Q: How does an antibody grip a site where greasy side chains lie among acidic ones and stretches of exposed backbone? The target is an EthD family reductase from Arthrobacter, possibly just one domain, and the binder is an antibody Fv.

Target: MTYTLAFLTRPKPGITLEKFYQHYTEVHRPLAEKLPGLLSYRQTRILKEGYRGDDAIDYAAYSEYTFENEGDAATAFESPEGIALNEDTGRFMDWPSVLTIPLAELGTYRS

Starting binder: VH: QVQLVQSGAEVKKPGASVKVSCKASGYTFTDYDMHWVRQAPGQGLEWIGKIGPEDGEAHFNQKFEDRATLTVDRSTSTVYMELSSLRSEDTAVYYCAKVGYNSRDYWGQGTTVTVSS VL: DIQMTQSPSSLSASVGDRVTITCRTSGNIGPYLAWYQQKPGKAPKLLIYNIANLADAVPSRFSGSGSGTDYTLTISSLQPEDFATYYCQHHGIISLTFGGGTKVEIK

A model of the two together, with the target as the first chain:
């Protein structure tokens, strides 16, 4: 059974949403894709009703990192690539507000 | 409300084994890992390992990997930590802890294990 | 292999003093840096999680900050009940790592 870590994130104070998504896709994504053992990476922005400052959901992005197992995830985030990814995260994301969500799949449907 | 209640103090001789229990209540037992941490007299906190109570999968600090065993009894919401081949330096208070990423952890009251000749 | 170095190992201070405790990590470990308070004979109590967030019912005189490899716990005005040992802690995906502790003694 695969192991997925998901994250809810928002911009570091002083970073606009435009700059956040630009950095996220142009700089952060290539770093995330270098993680050893990564099976899939899903990077999404939260649509309207999310990060607006006047809604219950105050997050800008949702992402998923999938590995073969928990041990592989641990190895990846502790690797030089994982450390570099964490360093980049600190440049544009608000660390204190990050929600970390370990996931186990109950099922999936594709048509 | 969340509670972690551990078994009572133990006195053991070198070379023996000890098994400490941690009974959980007040949350969905199978949704959270259970960690074990010890503290020798006058020393800091040392992570022993963790177990996922749904699948029974355990991971250990390398220092303890060949002597520690973690098990679960889902019917009683209880985790067990067993440490074998005890030495005097294994004298410590042993804690179970429910620790997560996003706030709120809970710790058992601790179980004193004394290893003496 | 994350190493966490706390300093100082102990300190003495008076009621009302500002106290600063530091934690240095061997590499950038992400946001999962917490601070615990432990009183003699008691289990550790979570004070701060994710670098800067106060845990429930923790007095506002406690605060956390830091980034990269350098993190700080601050007590803005030390109270008699703050006599304790303080630990930084990293929550890895699998493992927990603790700093060596800082004992705070009230004069």

A: It has to cover the nonpolar surface without stranding charges or hydrogen-bonding groups. All structures and outcomes here are computed, and no experiment backs any statement about binding. Numbering runs sequentially along each chain; H: and L: mark the binder's heavy and light chains, and unprefixed residues are the target's.

Q: The first design makes H:G52K, L:I29V and L:Y32W. H:Gly52 has no stable contact, L:Ile29 grazes Asn86, and L:Tyr32 in CDR-L1 packs and hydrogen-bonds with Thr100. How does it fare?

A: It comes out ahead in the prediction and becomes the parent sequence. H:Lys52 forms a salt bridge with Glu70, while L:Val29 still only grazes Asn86. L:Trp32 keeps the Thr100 contacts and reaches Phe7. Charge pairing and the broader ring could both contribute.

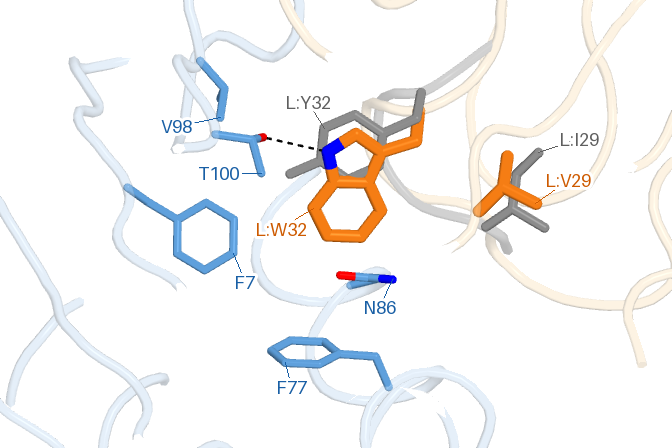
L:Y32W and L:I29V near Phe7, Asn86 and Thr100, with old side chains gray, new ones orange and target residues blue. Dashes in these pictures mark polar contacts in a single prediction; the text goes by what most predictions agree on, which may be fewer bonds.

Q: What about H:Y101F, L:N53T, L:I93S and L:I94D? H:Tyr101 lies on Thr100 and Pro102, and L:Asn53 hydrogen-bonds to the Pro96 backbone. In CDR-L3, L:Ile93 covers Tyr3, Leu5, Glu70, Ala73, Ala74 and Phe77, and L:Ile94 meets Glu70 and Ala74.

A: The prediction puts this far behind, with no reliable placement of the binder. Putting serine on a greasy patch and aspartate beside Glu70 are plausible causes, though there are no contacts to check.

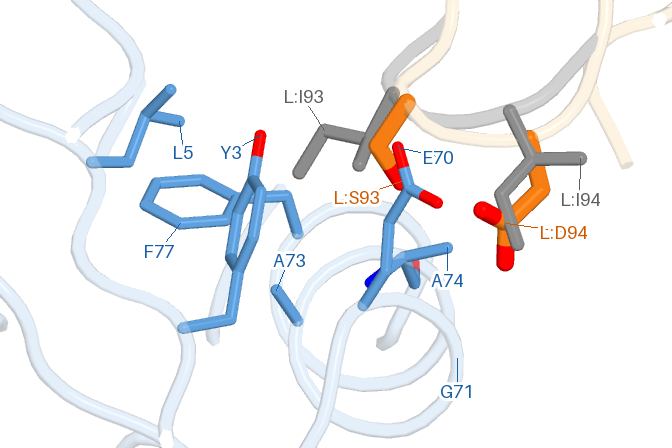
L:I93S and L:I94D laid onto the parent's pose near Tyr3, Glu70, Ala74 and Phe77.

Q: And H:Y101I with L:I94F, replacing the ring on Thr100 and Pro102 and the isoleucine against Glu70 and Ala74?

A: That design also comes out far behind. H:Ile101 misses Pro102. L:Phe94 keeps the same partners, but neighboring L:Ile93 loses Leu5 and Ala73. Position H:101 may need a ring's reach, or phenylalanine may crowd CDR-L3.

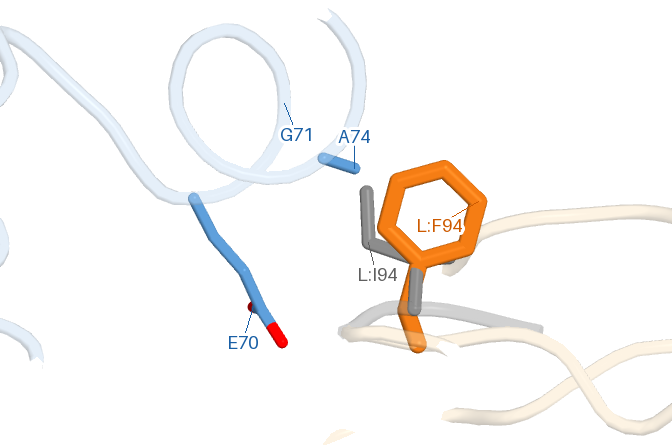
L:I94F beside Glu70, Gly71 and Ala74.

Q: Take H:Y101W, L:N28A, L:P31A and L:I93V. H:Tyr101 and L:Ile93 sit as before, L:Asn28 touches Asn86 and Glu87 with a backbone hydrogen bond to the former, and L:Pro31 rests on Trp95 and Val98.

A: This comes out ahead in the prediction, so all four are carried forward. H:Trp101 and both alanines keep their packing partners, though the Asn86 hydrogen bond drops out. L:Val93 gives up Leu5 and Glu70, while L:Trp32 now meets Phe77. Smaller neighbors may let that tryptophan settle in, but no substitution can be credited alone.

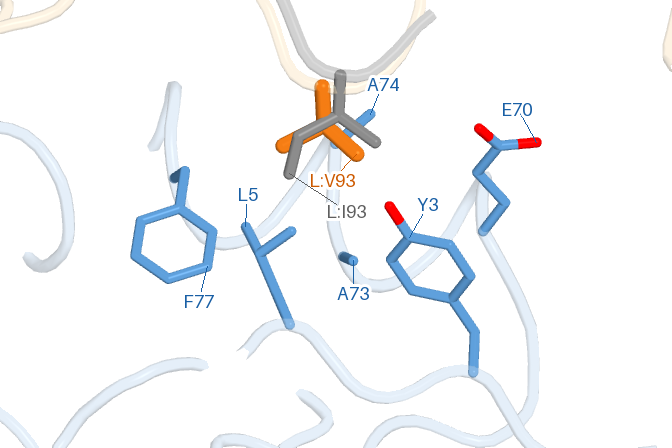
L:I93V among Tyr3, Leu5, Ala73, Ala74 and Phe77.

Q: Suppose we make L:G27S, L:G30E, L:G92R and L:S95T. The old residues make only glancing contact: L:Gly27 with Ile83, L:Gly30 with Asn86, Thr89 and Trp95, and the others with Glu78.

A: It lands behind the parent sequence. L:Arg92 forms a salt bridge with Glu78 and L:Glu30 packs on Trp95, while L:Ser27 and L:Thr95 add nothing. The bridge from H:Lys52 to Glu70 disappears. Glycines allow unusual backbone shapes, so replacing them may strain the loops.

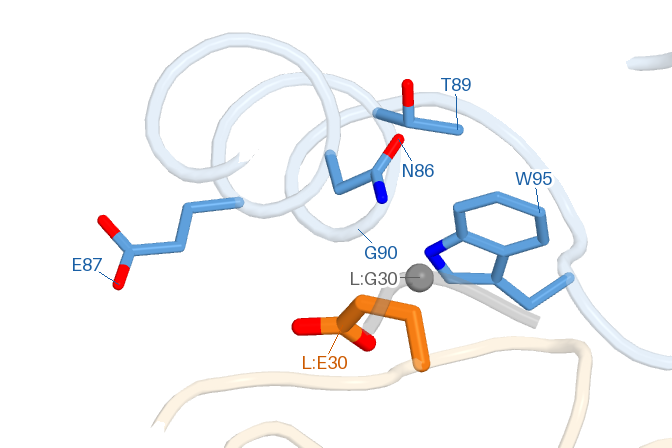
L:G30E near Asn86, Glu87 and Trp95.

Q: What of L:G30L with L:W32Y? The glycine skims Asn86, Thr89 and Trp95; the tryptophan covers Leu5, Phe7, Phe77 and Thr100.

A: In the prediction, the pair comes out behind. L:Tyr32 keeps only Thr100, hydrogen bond included. L:Leu30 reaches Phe77, but L:Ala31 loses Val98. Tyrosine probably leaves too much nonpolar surface uncovered.

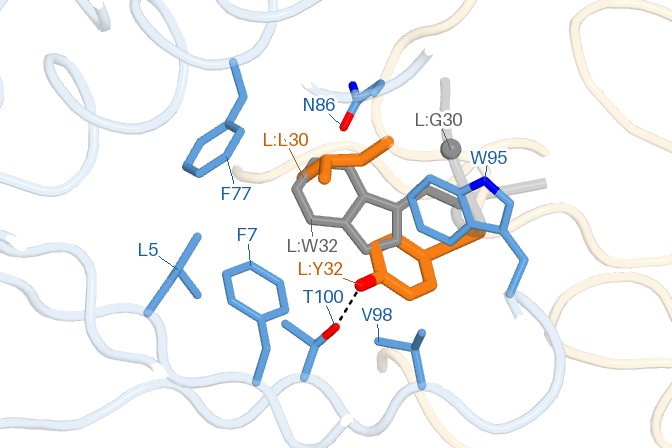
L:W32Y and L:G30L near Leu5, Phe7, Phe77 and Thr100.

Q: Consider L:G27H and L:V93L, where glycine brushes Ile83 and valine sits against Tyr3, Ala73, Ala74 and Phe77.

A: They come out far behind. L:His27 packs on Ile83, and L:Leu93 gains Leu5 but loses Tyr3 and Phe77. CDR-L1 also loses packing on Asn86 and Val98. Leucine branches farther from the backbone than valine or isoleucine, which may suit this patch less well.

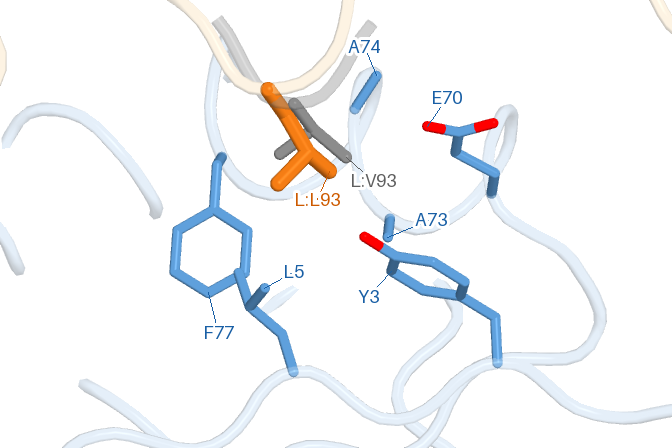
L:V93L among Tyr3, Leu5, Ala73 and Phe77.

Q: How do L:G30Y, L:W32D and L:V93I do? They replace the glycine near Asn86, the tryptophan on Leu5, Phe7, Phe77 and Thr100, and the valine on Tyr3 and the nearby helix.

A: Far behind is where the prediction places them. L:Asp32 holds no lasting contact, and L:Tyr30 merely brushes Phe7 and Asn86. L:Ile93 recovers its original contacts, so the likelier cost is trading a large ring for a carboxylate on greasy surface.

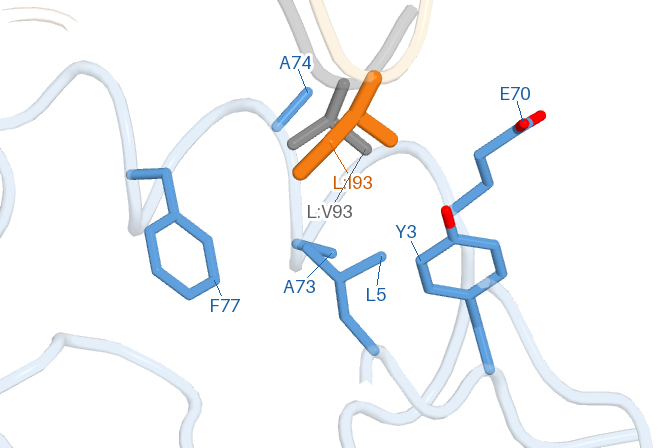
L:V93I among Tyr3, Leu5, Glu70 and Phe77.

Q: Now H:D33Y, H:K52F and L:N53D. H:Asp33 sits near the like-charged Glu70, H:Lys52 pairs with that glutamate, and L:Asn53 bonds to the Pro96 backbone.

A: The design comes out far behind, and the complex cannot be modelled with confidence. Phenylalanine cannot form a salt bridge, and aspartate cannot donate a hydrogen bond to a backbone carbonyl. Those losses, or the added bulk, may outweigh any relief from repulsion.

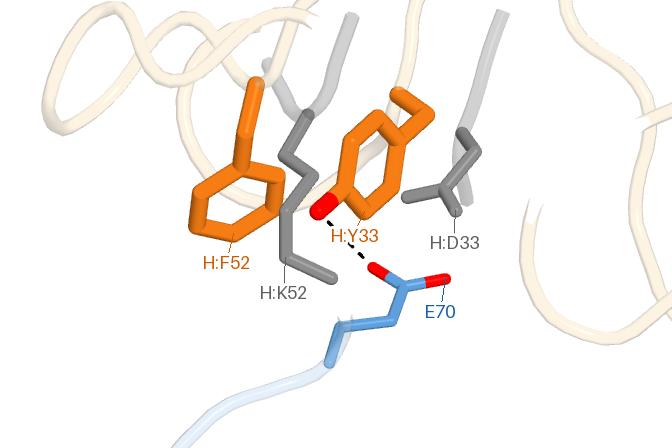
H:D33Y and H:K52F near Glu70.

Q: What happens with H:K52S, H:W101Y, L:W32N and L:N53V? These alter the Glu70 salt bridge, the ring on Thr100 and Pro102, the ring reaching Phe7 and Phe77, and the bond to Pro96.

A: They trail far behind in the prediction. H:Tyr101 keeps its partners, but H:Ser52 makes no stable contact, L:Asn32 just grazes Thr100, and L:Val53 packs on Pro96 without a hydrogen bond. The losses probably add up.

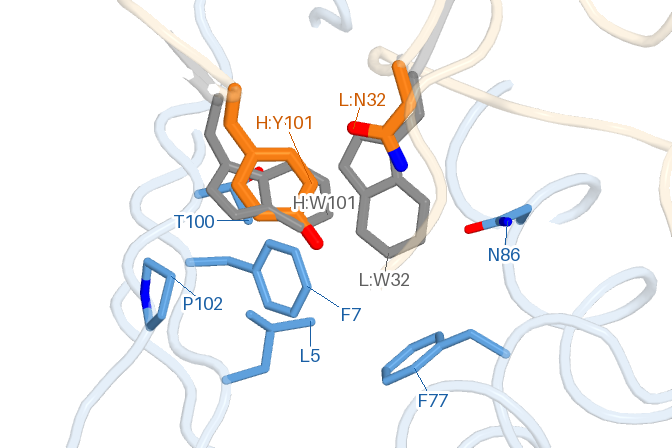
H:W101Y and L:W32N near Phe7, Phe77, Thr100 and Pro102.

Q: And H:D33S with L:I51M? The aspartate lies near Glu70, and the isoleucine in CDR-L2 rests on Trp95.

A: This pair comes out ahead and gives the new parent sequence. H:Ser33 has no regular contact, but the like charge is gone. L:Met51 spans Trp95 and Pro96, and H:Trp101 gains Leu5. Reduced repulsion and methionine's flexible reach are both reasonable explanations.

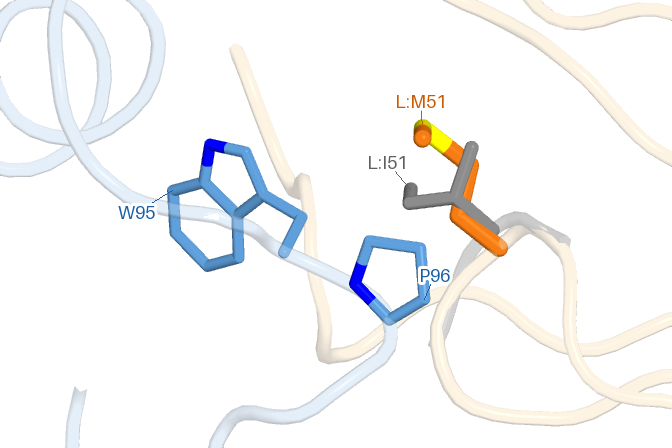
L:I51M beside Trp95 and Pro96.

Q: Next are H:E57Q, L:G30D, L:A31L and L:S95K. H:Glu57 is another acid near Glu70, L:Gly30 skims Asn86 and Trp95, L:Ala31 touches Val98, and L:Ser95 brushes Glu78.

A: The predicted result is far behind. L:Asp30 hydrogen-bonds to Trp95 and L:Leu31 adds Phe7, while H:Gln57 and L:Lys95 only graze their glutamates. L:Asn50 loses its bond to Pro96, and L:Met51 its packing there. A bulkier CDR-L1 may push CDR-L2 out of place.

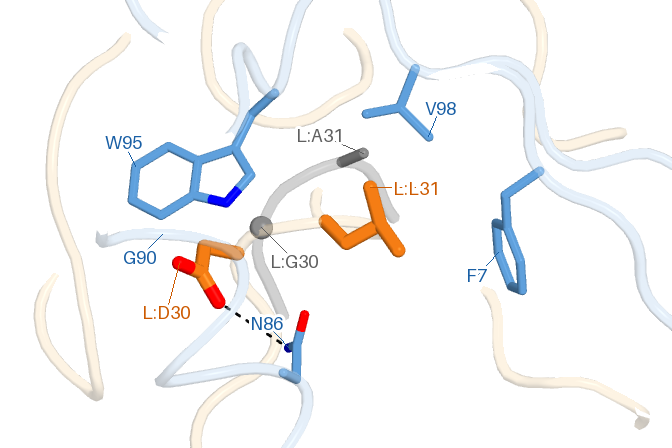
L:A31L and L:G30D near Phe7, Trp95 and Val98.

Q: What about L:A28H, L:G30I and L:I94R? In this parent L:Ala28 packs on Glu87 and has a backbone bond to Asn86, L:Gly30 skims Asn86 and Trp95, and L:Ile94 meets Glu70 and Ala74.

A: It comes out far behind. L:His28 adds Ile83, L:Ile30 packs on Trp95, and L:Arg94 adds Gly71 without forming a salt bridge to Glu70. L:Ala31 leaves Val98, and L:Asn50 loses its Pro96 bond. The new contacts seem to come at the expense of existing ones.

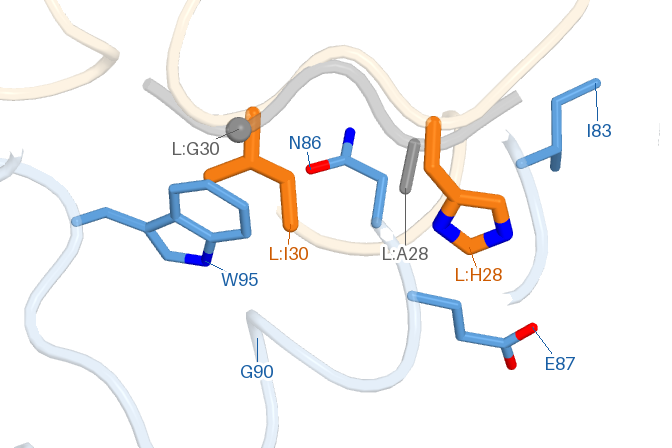
L:A28H and L:G30I near Ile83, Asn86, Glu87 and Trp95.

Q: Take H:N102S and L:N50K. H:Asn102 has no stable contact here, whereas L:Asn50 packs on Pro96 and hydrogen-bonds to the backbone of Pro96 and Val98.

A: The prediction has them behind the parent sequence. H:Ser102 makes no stable contact either, and L:Lys50 keeps only the Val98 bond. Both tryptophans lose Leu5, and L:Trp32 loses packing on Thr100. Asparagine's compact amide probably fits this backbone better than a long lysine.

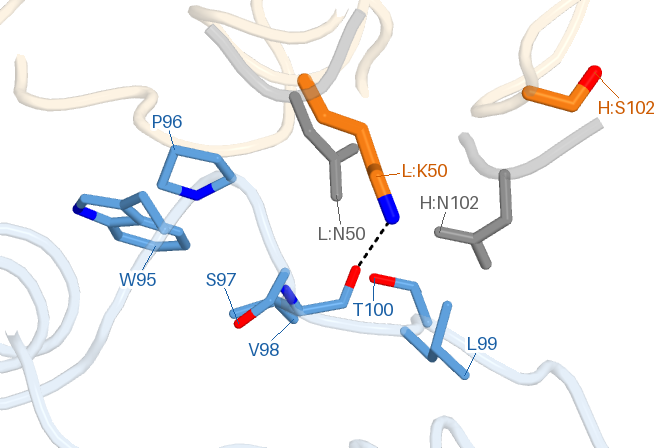
L:N50K and H:N102S near Pro96, Val98 and Thr100.

Q: How about L:G30L, L:A31F and L:N50V, replacing the glycine by Asn86 and Trp95, the alanine on Val98 and the asparagine bonded to Pro96 and Val98?

A: The design comes out far behind in the prediction. L:Leu30 packs on Asn86 and Trp95, and L:Phe31 adds Phe7 and Thr89. L:Val50 touches Pro96 but forms neither hydrogen bond, and extra packing apparently cannot make up for that.

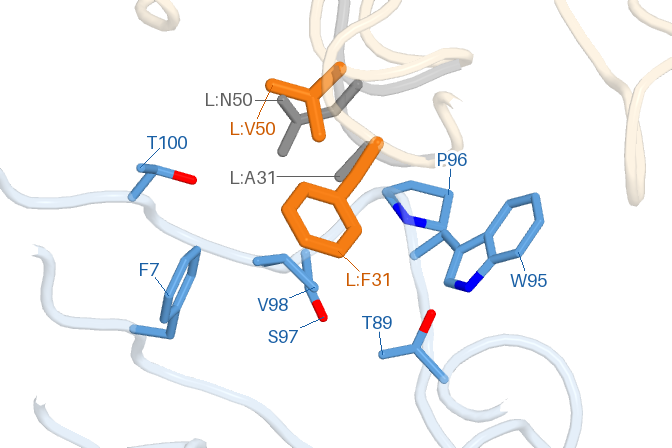
L:A31F and L:N50V near Phe7, Thr89, Pro96 and Val98.

Q: Which design is best overall?

A: The one carrying H:D33S, H:G52K, H:Y101W, L:N28A, L:I29V, L:P31A, L:Y32W, L:I51M and L:I93V. It comes out far ahead of the start in the prediction, with a confidently modelled interface.

Final binder: VH: QVQLVQSGAEVKKPGASVKVSCKASGYTFTDYSMHWVRQAPGQGLEWIGKIKPEDGEAHFNQKFEDRATLTVDRSTSTVYMELSSLRSEDTAVYYCAKVGWNSRDYWGQGTTVTVSS VL: DIQMTQSPSSLSASVGDRVTITCRTSGAVGAWLAWYQQKPGKAPKLLIYNMANLADAVPSRFSGSGSGTDYTLTISSLQPEDFATYYCQHHGVISLTFGGGTKVEIK

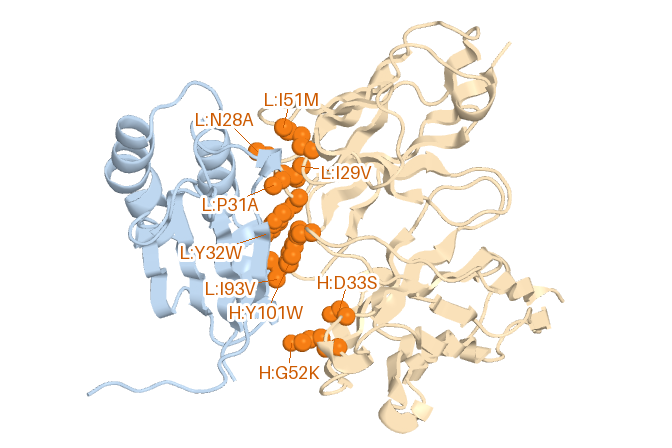
The whole final complex, with the target pale blue, the binder pale orange and side chains that differ from the start as orange spheres.

Q: So what does this target want from a binder?

A: The predictions favor tryptophans at L:32 and H:101, covering the nonpolar surface from Phe77 across Leu5 and Phe7 to Thr100 and Pro102. They favor compact branched side chains against the helix, valine or isoleucine at L:93 and isoleucine at L:94. Asparagines at L:50 and L:53 bond to the exposed backbone of Pro96 and Val98, with methionine at L:51 over Trp95 and Pro96. Near Glu70 they favor lysine and less negative charge; H:Lys50 holds the salt bridge in the final model, where H:Lys52 no longer shows one.

They disfavor small polar replacements on the greasy patches, loss of the backbone hydrogen bonds, and bulk at L:27, L:28, L:30 and L:31. Every design replacing L:Gly30 falls behind. Because substitutions always come in groups, these preferences are inferred from patterns across designs.